# Side-chain changes in a minibinder against a bacterial cAMP-binding domain

The target is a bacterial cAMP-binding domain of the kind found in CRP and the regulatory subunits of cAMP-dependent protein kinases.

Target sequence: MLSIQLLQSACPFLTAETLAVLKPSFRLKHYQRGEVLLRQNERWQQVYLIETGLIRLYFLRPDGKEFNKNFYRERQLIGPLTPTMQQQTSLFGMSCLENCSLWQCPAKQFISILSTQQVWTQLQSHFLSKLVDHKLQREHDLLSLTAKERYQAFCEHDPELAERVPLVQLASYLGITDVSLSRLRTNLNKS

Starting binder sequence: SKFEPLNEVSPDLIFLARIFADWLGFEEEGDKITLYYREFFEGKTYEYVVIKENGIIRRYIRELS

Backbone model:
Amino acid sequence: MLSIQLLQSACPFLTAETLAVLKPSFRLKHYQRGEVLLRQNERWQQVYLIETGLIRLYFLRPDGKEFNKNFYRERQLIGPLTPTMQQQTSLFGMSCLENCSLWQCPAKQFISILSTQQVWTQLQSHFLSKLVDHKLQREHDLLSLTAKERYQAFCEHDPELAERVPLVQLASYLGITDVSLSRLRTNLNKS
Amino acid sequence: SKFEPLNEVSPDLIFLARIFADWLGFEEEGDKITLYYREFFEGKTYEYVVIKENGIIRRYIRELS
Repeated sequence: MLSIQLLQSACPFLTAETLAVLKPSFRLKHYQRGEVLLRQNERWQQVYLIETGLIRLYFLRPDGKEFNKNFYRERQLIGPLTPTMQQQTSLFGMSCLENCSLWQCPAKQFISILSTQQVWTQLQSHFLSKLVDHKLQREHDLLSLTAKERYQAFCEHDPELAERVPLVQLASYLGITDVSLSRLRTNLNKS
Repeated sequence: SKFEPLNEVSPDLIFLARIFADWLGFEEEGDKITLYYREFFEGKTYEYVVIKENGIIRRYIRELS
């Protein structure tokens, strides 16, 4: 069942008392690789806590091209953190890159419990700061680094994720073609 | 609506576009990279675009109807 340890690892700044109140609101669901958790232009209504698996957030263009915004894995929490995400249809989609076991909770219930516990703003600030830092770093990297430098930085930052994300999905995230990434990997492995 | 250079619009939009706009994707054509963003401000939706070409970065914004 949902362990306090898993929930605490995702939200280490919450007290054990708050985690215990929150824990019963989560239900375990299993998803296959490729399943869509949130369709672009649908309302984002669930908070997810990853027990196992890998998830991507992506933008789908009208011409069918997809761009990966973020990757999430075990012990990470994902939810609609801003009023816009809560009140509007989503600008992006969310899908499984692996078979996933996800604990999920209705977003309204999640926010209500944390608001009653007087910690919603703290949680929101924590996760939004991380998202803003990630967005700013990524823009800098796309505009200032070469494809090789972006790949090397990704591998240095998170070597496990670099090996785990499928080639096509990682290439989309790095802003290069899968052919170019394949060539980069081959050349760099000739150490 | 027409794209306008970001530095020729209000300081509020410049700040919001650079810090808070949602990244939605990119296009790469030769040495040109175009980054696409969406921003919601005061009940309106904006498209924000960053273009790097020949080492020069330019920023543009437009209101979506």

All structures and outcomes here are computed from models of the binding interface, not measured.

## The binder's strands and helix

Trial 1 combines F20D and F26I. In the binder's helix, F20 grazes target K135, while F26, in the first strand, rests against target F67 and G175. Swapping in the pair is predicted to leave a weaker binder. The variant has no reliable modelled pose, so its contacts are unknown. Lost aromatic surface is a plausible cause, but either change could be responsible.

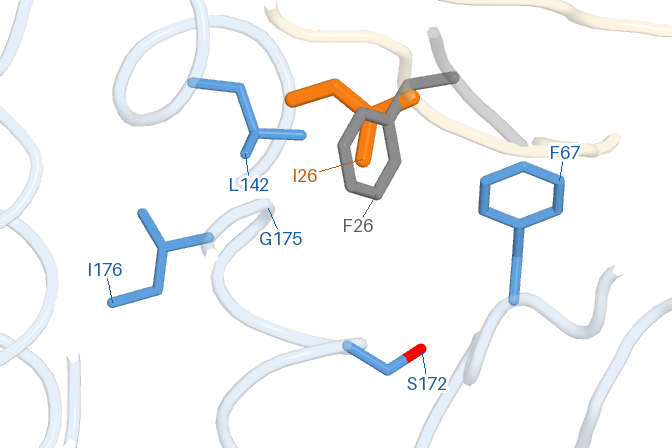
F26I near target F67, L142, S172, G175 and I176, with the old side chain gray, the new one orange and target residues blue. Throughout, dashed lines are the polar contacts of just the one model drawn; the description keeps to bonds found in a majority of the models.

Trial 2 looks at K52H in the binder's third strand. K52 lies against target L143 and hydrogen-bonds to its backbone. Predicted call: reduces binding. This variant also cannot be placed with confidence. Histidine may be too short to reach the backbone as the long, flexible lysine does.

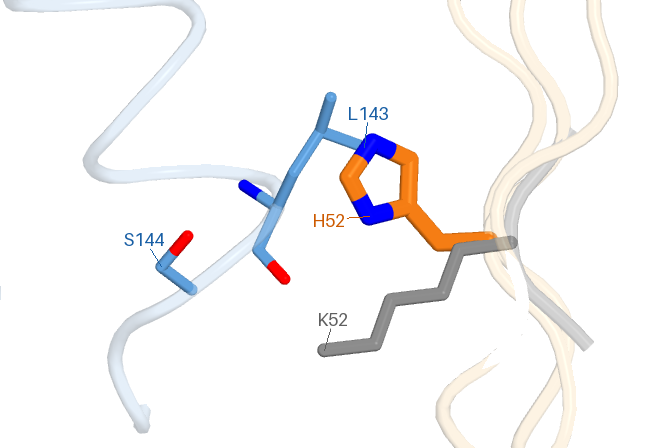
K52H beside target L143 and S144, with the variant laid onto the earlier design's pose.

Trial 3 pairs E28G with Y37F. Binder E28, in the first strand, skims target G175. Y37, in the second, contacts target K135 and hydrogen-bonds to target E139. In predicted binding, the variant is inferior to the starting design, which remains the best so far. Its pose is uncertain. Phenylalanine lacks the hydroxyl for that hydrogen bond, and glycine may loosen the strand, so either could contribute.

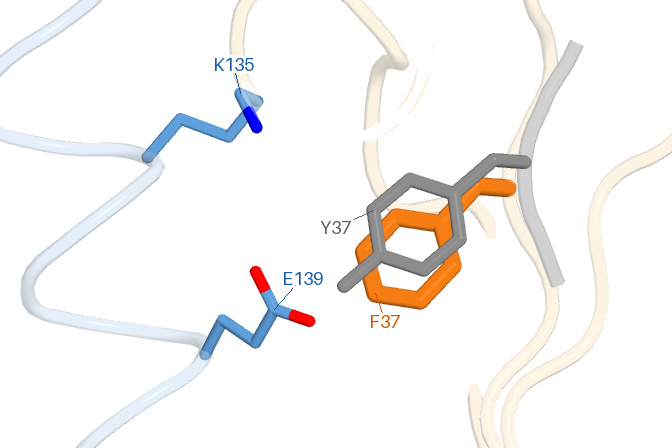
Y37F beside target K135 and E139.

Trial 4 makes R18Q in the helix and L24V in the first strand. Binder R18 has a backbone hydrogen bond to target K135, and L24 touches target F59 and L91. Swapping in both is expected to leave about as good a binder, and neither is kept. Q18 retains the bond, which presumably needs no particular side chain, while V24 reaches only target F59. Elsewhere, gains and losses may cancel: a salt bridge forms between binder D22 and target K69, for example, as the one between binder E27 and target R61 disappears.

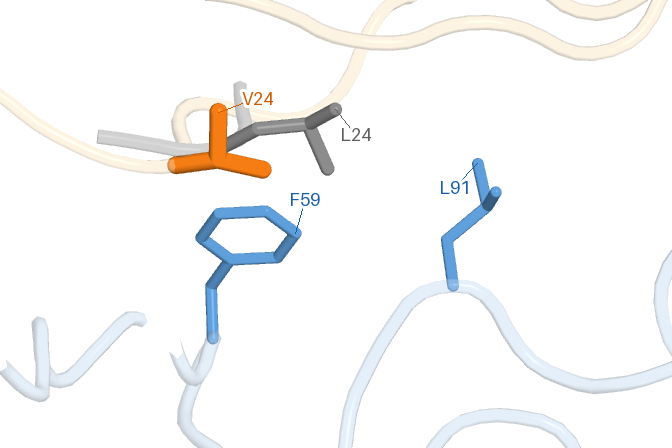
L24V beside target F59 and L91.

Trial 5 looks at W23L in the first strand. Binder W23 contacts target F67, K69 and R138, with a backbone hydrogen bond to K69. Predicted call: greatly enhances binding, and the change is carried forward. L23 keeps target F67 and R138 but gives up K69, which now forms a salt bridge with binder D22. Binder A17 also gains a backbone hydrogen bond to target K135. Leucine probably fits this site better than the bulky indole, letting its neighbours settle against the target.

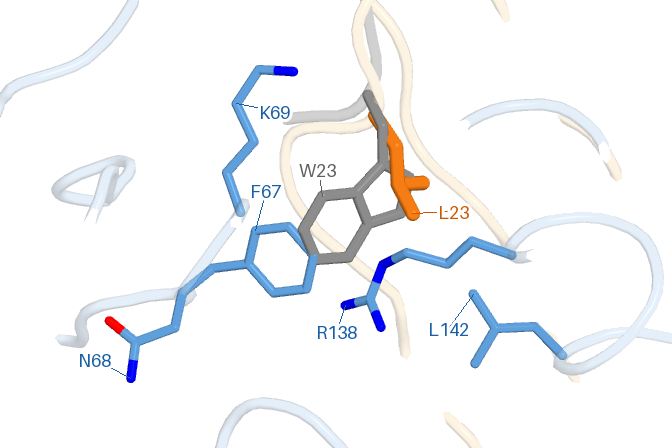
W23L among target F67, N68, K69, R138 and L142.

## Along the target helix from V132 to L143

Trial 6 combines E4V and V50I. Binder E4 sits in a loop with no lasting target contact, and V50, in the third strand, touches target L143. In predicted binding, the pair is superior to the best design so far, and both changes are kept. V4 stays off the interface, whereas I50 reaches target E139 as well as L143, and binder L35 also picks up E139. The extra carbon of isoleucine may fill a gap, though its effect is not separated from that of E4V.

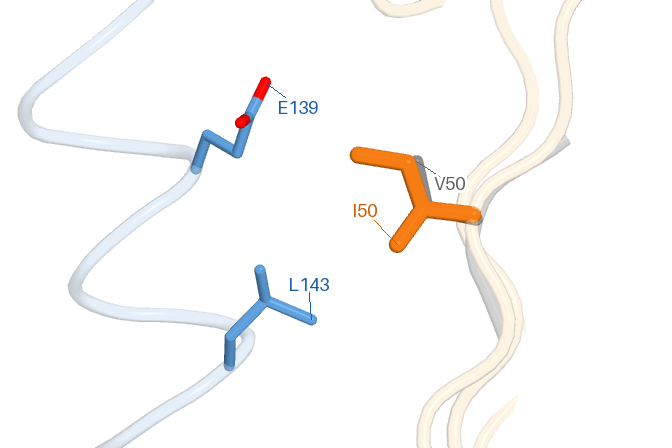
V50I beside target E139 and L143.

Trial 7 makes I50L and I57E. Binder I50 contacts target E139 and L143, while I57, in the fourth strand, only brushes L143. Swapping these in is predicted to leave a much weaker binder. L50 loses target E139, binder Y37 loses its packing with target K135 and E139, and E57 remains marginal. The strand may prefer a beta-branched residue at position 50, or a charge may sit poorly near the target's leucine.

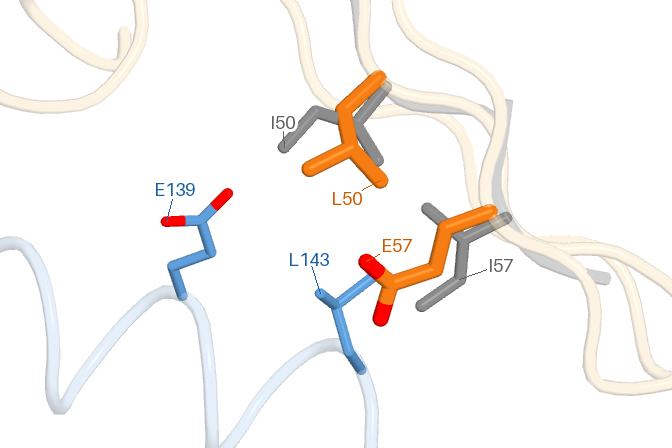
I50L and I57E near target E139 and L143.

Trial 8 looks at I19E with E27W. Binder I19, in the helix, leans on target V132 and has a backbone hydrogen bond to target K135. E27, in the first strand, forms a salt bridge with target R61. Predicted call: sharply reduces binding. No dependable pose emerges. One change puts charge at a nonpolar contact and the other replaces a charge partner with a large ring, so both are suspect.

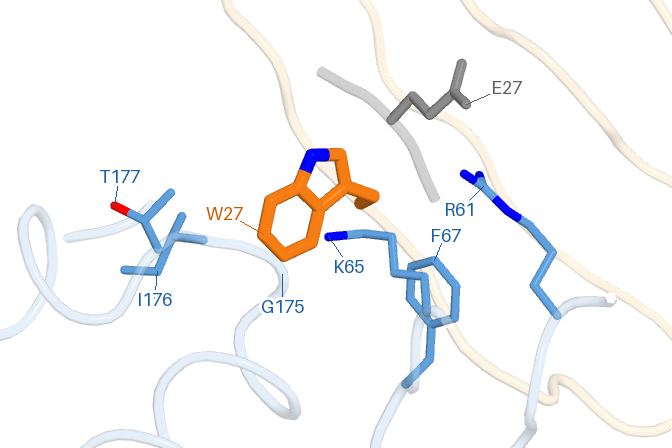
E27W near target R61, K65, F67, G175, I176 and T177.

Trial 9 pairs A21I with I33A. Binder A21, in the loop after the helix, grazes target K135, and I33, in the second strand, rests on target L142. In modelled binding, the result is far inferior to the best design so far. I21 gains no firmer contact, A33 hardly reaches target L142, and binder Y37 no longer packs against target E139. Uncovering L142 is a likely cost, although isoleucine could also strain the loop.

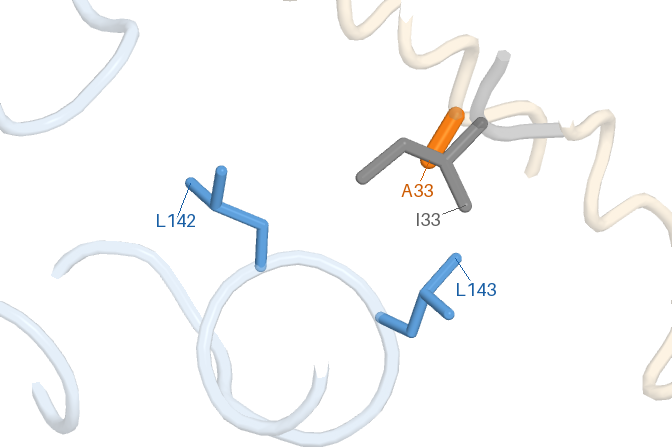
I33A beside target L142 and L143.

Trial 10 makes I19E alone, replacing the helix residue that meets target V132 and K135. Swapping it in is expected to leave a weaker binder. E19 only skims target V132, K135 and L136, suggesting that this patch needs a nonpolar partner. The drop is smaller than in trial 8, so E27W probably added harm there. The trial 6 design remains the best so far.

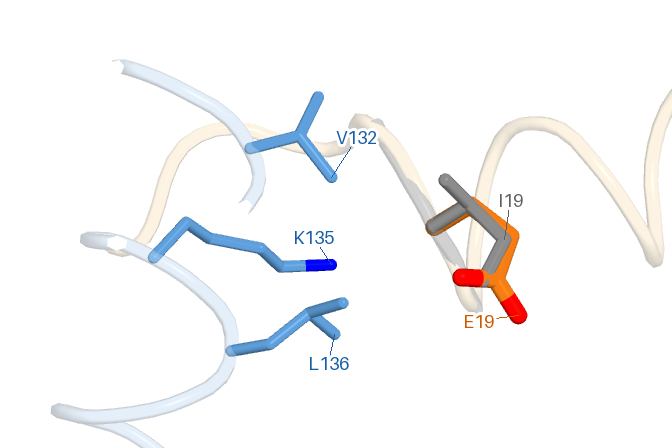
I19E beside target V132, K135 and L136.

## The binder's helix and the edge near target T84, L91 and F92

Trial 11 looks at I14A and L16M, two positions in the binder's helix without persistent target contact. Predicted call: enhances binding, and both changes are carried forward. Neither new residue engages the target, and binder A17 loses its backbone hydrogen bond to target K135. The contacts do not explain the gain.

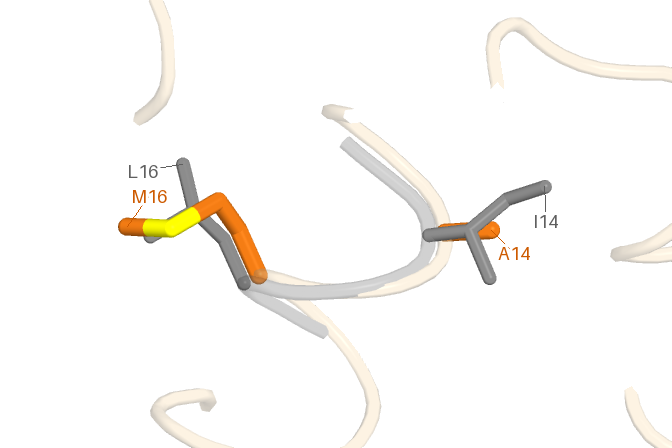
I14A and L16M, with no target residue close enough to be drawn.

Trial 12 makes E39L and F40P in the second strand. Binder E39 has no stable target contact, and F40 touches target T84. In predicted binding, the variant is on par with the best design so far and is not kept. P40 still meets target T84, and L39 stays clear. The salt bridge from binder E27 to target R61 disappears without a net cost, as in trial 4, so it may be dispensable.

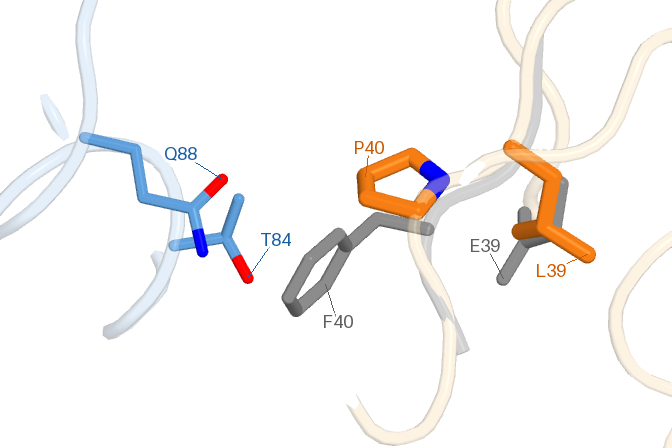
F40P and E39L near target T84 and Q88.

Trial 13 makes D22E in the first strand, where binder D22 now lies against target L91 and F92. Swapping in glutamate is predicted to leave an equally good binder, so D22 stays. E22 keeps both contacts and adds a salt bridge with target K69. That attraction may only repay the cost of drawing the charges away from water.

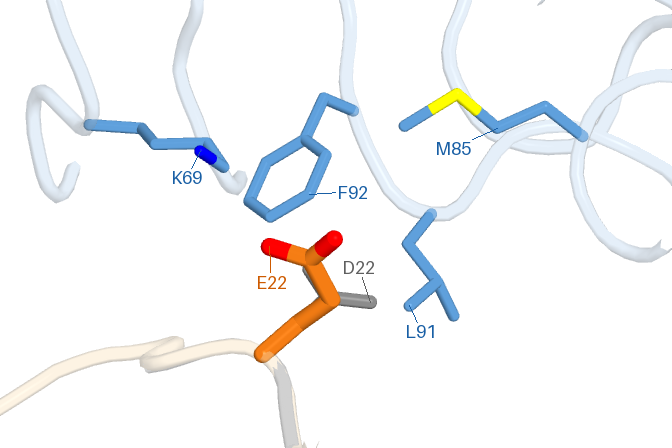
D22E among target K69, M85, L91 and F92.

Trial 14 looks at D22I, replacing the same aspartate beside target L91 and F92. Predicted call: does little to binding, and the change is set aside. I22 contacts target K69 and L91, and binder F40 also reaches L91. The position apparently does not require a negative charge.

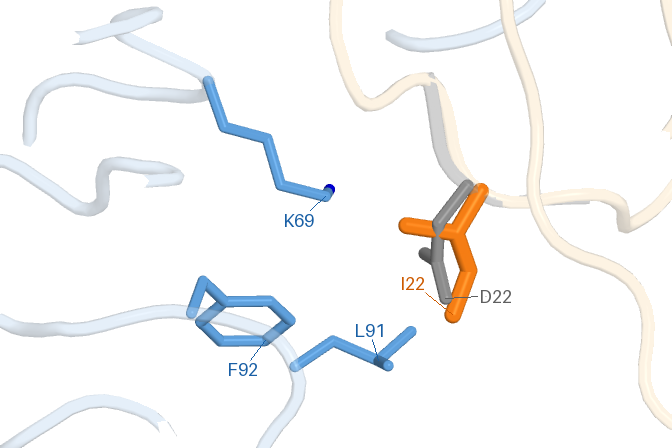
D22I beside target K69, L91 and F92.

Trial 15 makes F40T, replacing the second-strand ring that touches target T84. In expected binding, the variant is level with the best design so far, which keeps F40. T40 makes no consistent target contact, suggesting that the contact with T84 contributes little.

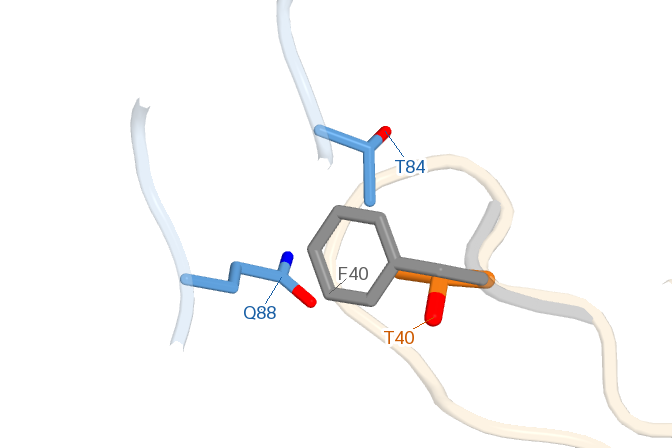
F40T near target T84 and Q88.

## The binder's first strand and its neighbours

Trial 16 combines L23F and L24R. Binder L23 contacts target F67 and R138, and L24 contacts target F59 and F92. Swapping in the pair is predicted to leave a weaker binder. F23 keeps target R138, trades F67 for L142 and gains a backbone hydrogen bond to K69. R24 keeps target F59 and hydrogen-bonds to the backbone of L91, but loses F92. Binder D22 and R38 also lose their packing on that target loop. The larger side chains may ease the strand out of place, which would fit trial 5, but neither change is tested alone.

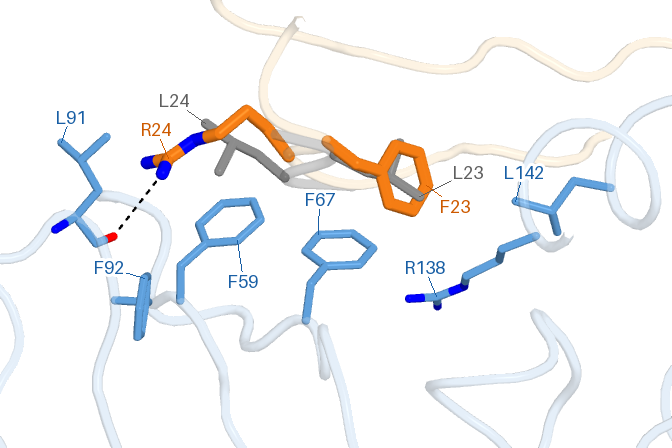
L23F and L24R among target F59, F67, L91, F92, R138 and L142.

Trial 17 looks at F26V with Y37I. Binder F26 touches target F67, L142 and G175, while Y37 lies along target K135 and E139 and hydrogen-bonds to the latter. Predicted call: greatly reduces binding. V26 loses target F67, and I37 scarcely reaches target E139. New contacts elsewhere, including a salt bridge from binder E27 to target K65, do not compensate. Short, branched side chains probably lack the reach of the rings, though the blame cannot be divided between them.

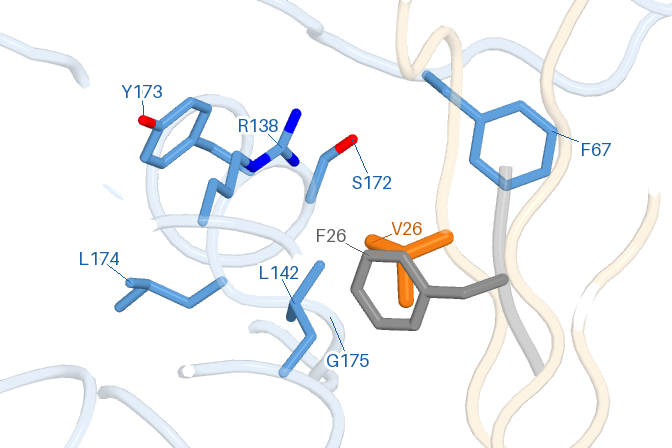
F26V among target F67, R138, L142, S172, Y173, L174 and G175.

Trial 18 makes D22P, again at the aspartate that touches target L91 and F92. In predicted binding, it is on par with the best design so far and is not kept. P22 retains target F92, and binder A17 and A21 gain backbone hydrogen bonds to target K135. Proline may be tolerated because this position lies at the very start of the strand.

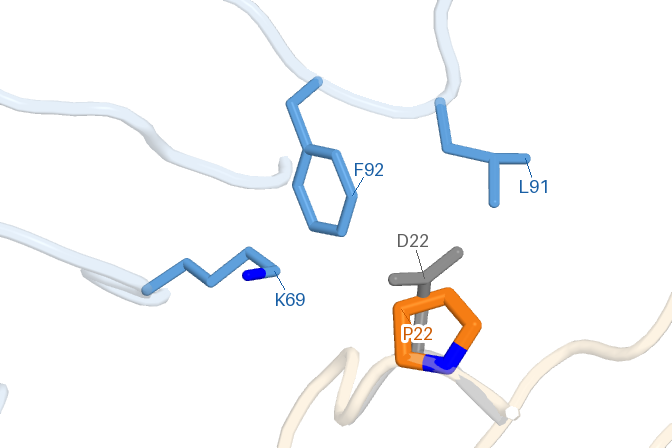
D22P beside target K69, L91 and F92.

## The whole interface

The best design overall comes from trial 11. It carries E4V, I14A, L16M, W23L and V50I, has a confidently modelled interface, and is predicted to bind far better than the start.

Final binder sequence: SKFVPLNEVSPDLAFMARIFADLLGFEEEGDKITLYYREFFEGKTYEYVIIKENGIIRRYIRELS

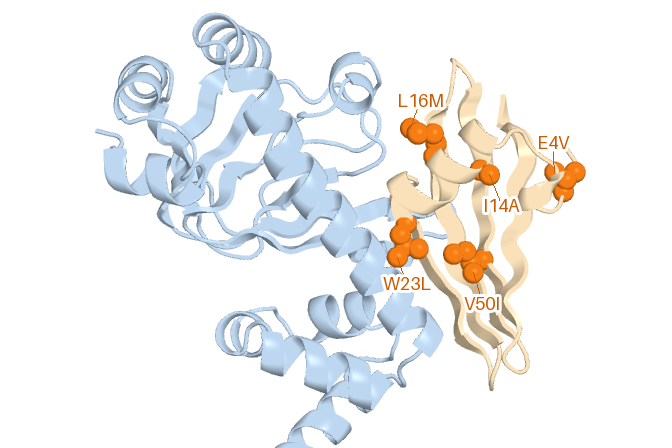
The whole final complex, with the target pale blue, the binder pale orange and the side chains that differ from the start as orange spheres.

The predictions favor nonpolar side chains of well-matched size across the centre of the site. The clearest case is binder position 23, where leucine suits target F67 and R138 much better than tryptophan. Beside it, binder L24 covers target F59 and F92. Along the target helix, binder I19 and F20 meet V132, binder I33 and L35 meet L142, and binder I50 spans E139 and L143.

They also favor keeping lysine at binder position 52 to reach the backbone of target L143, phenylalanine at 26 against target F67, and tyrosine at 37 to hydrogen-bond with target E139. The evidence for positions 20, 24, 26, 33, 37 and 50 comes only from paired changes, and L35 is untested. Binder positions 22 and 40 accept varied side chains, and an added salt bridge at 22 brings no predicted gain.

The models argue against a negative charge at binder position 19, tryptophan at 23 and histidine at 52. Less directly, they warn against removing the rings at 26 and 37, shrinking the side chain at 33 or placing leucine at 50.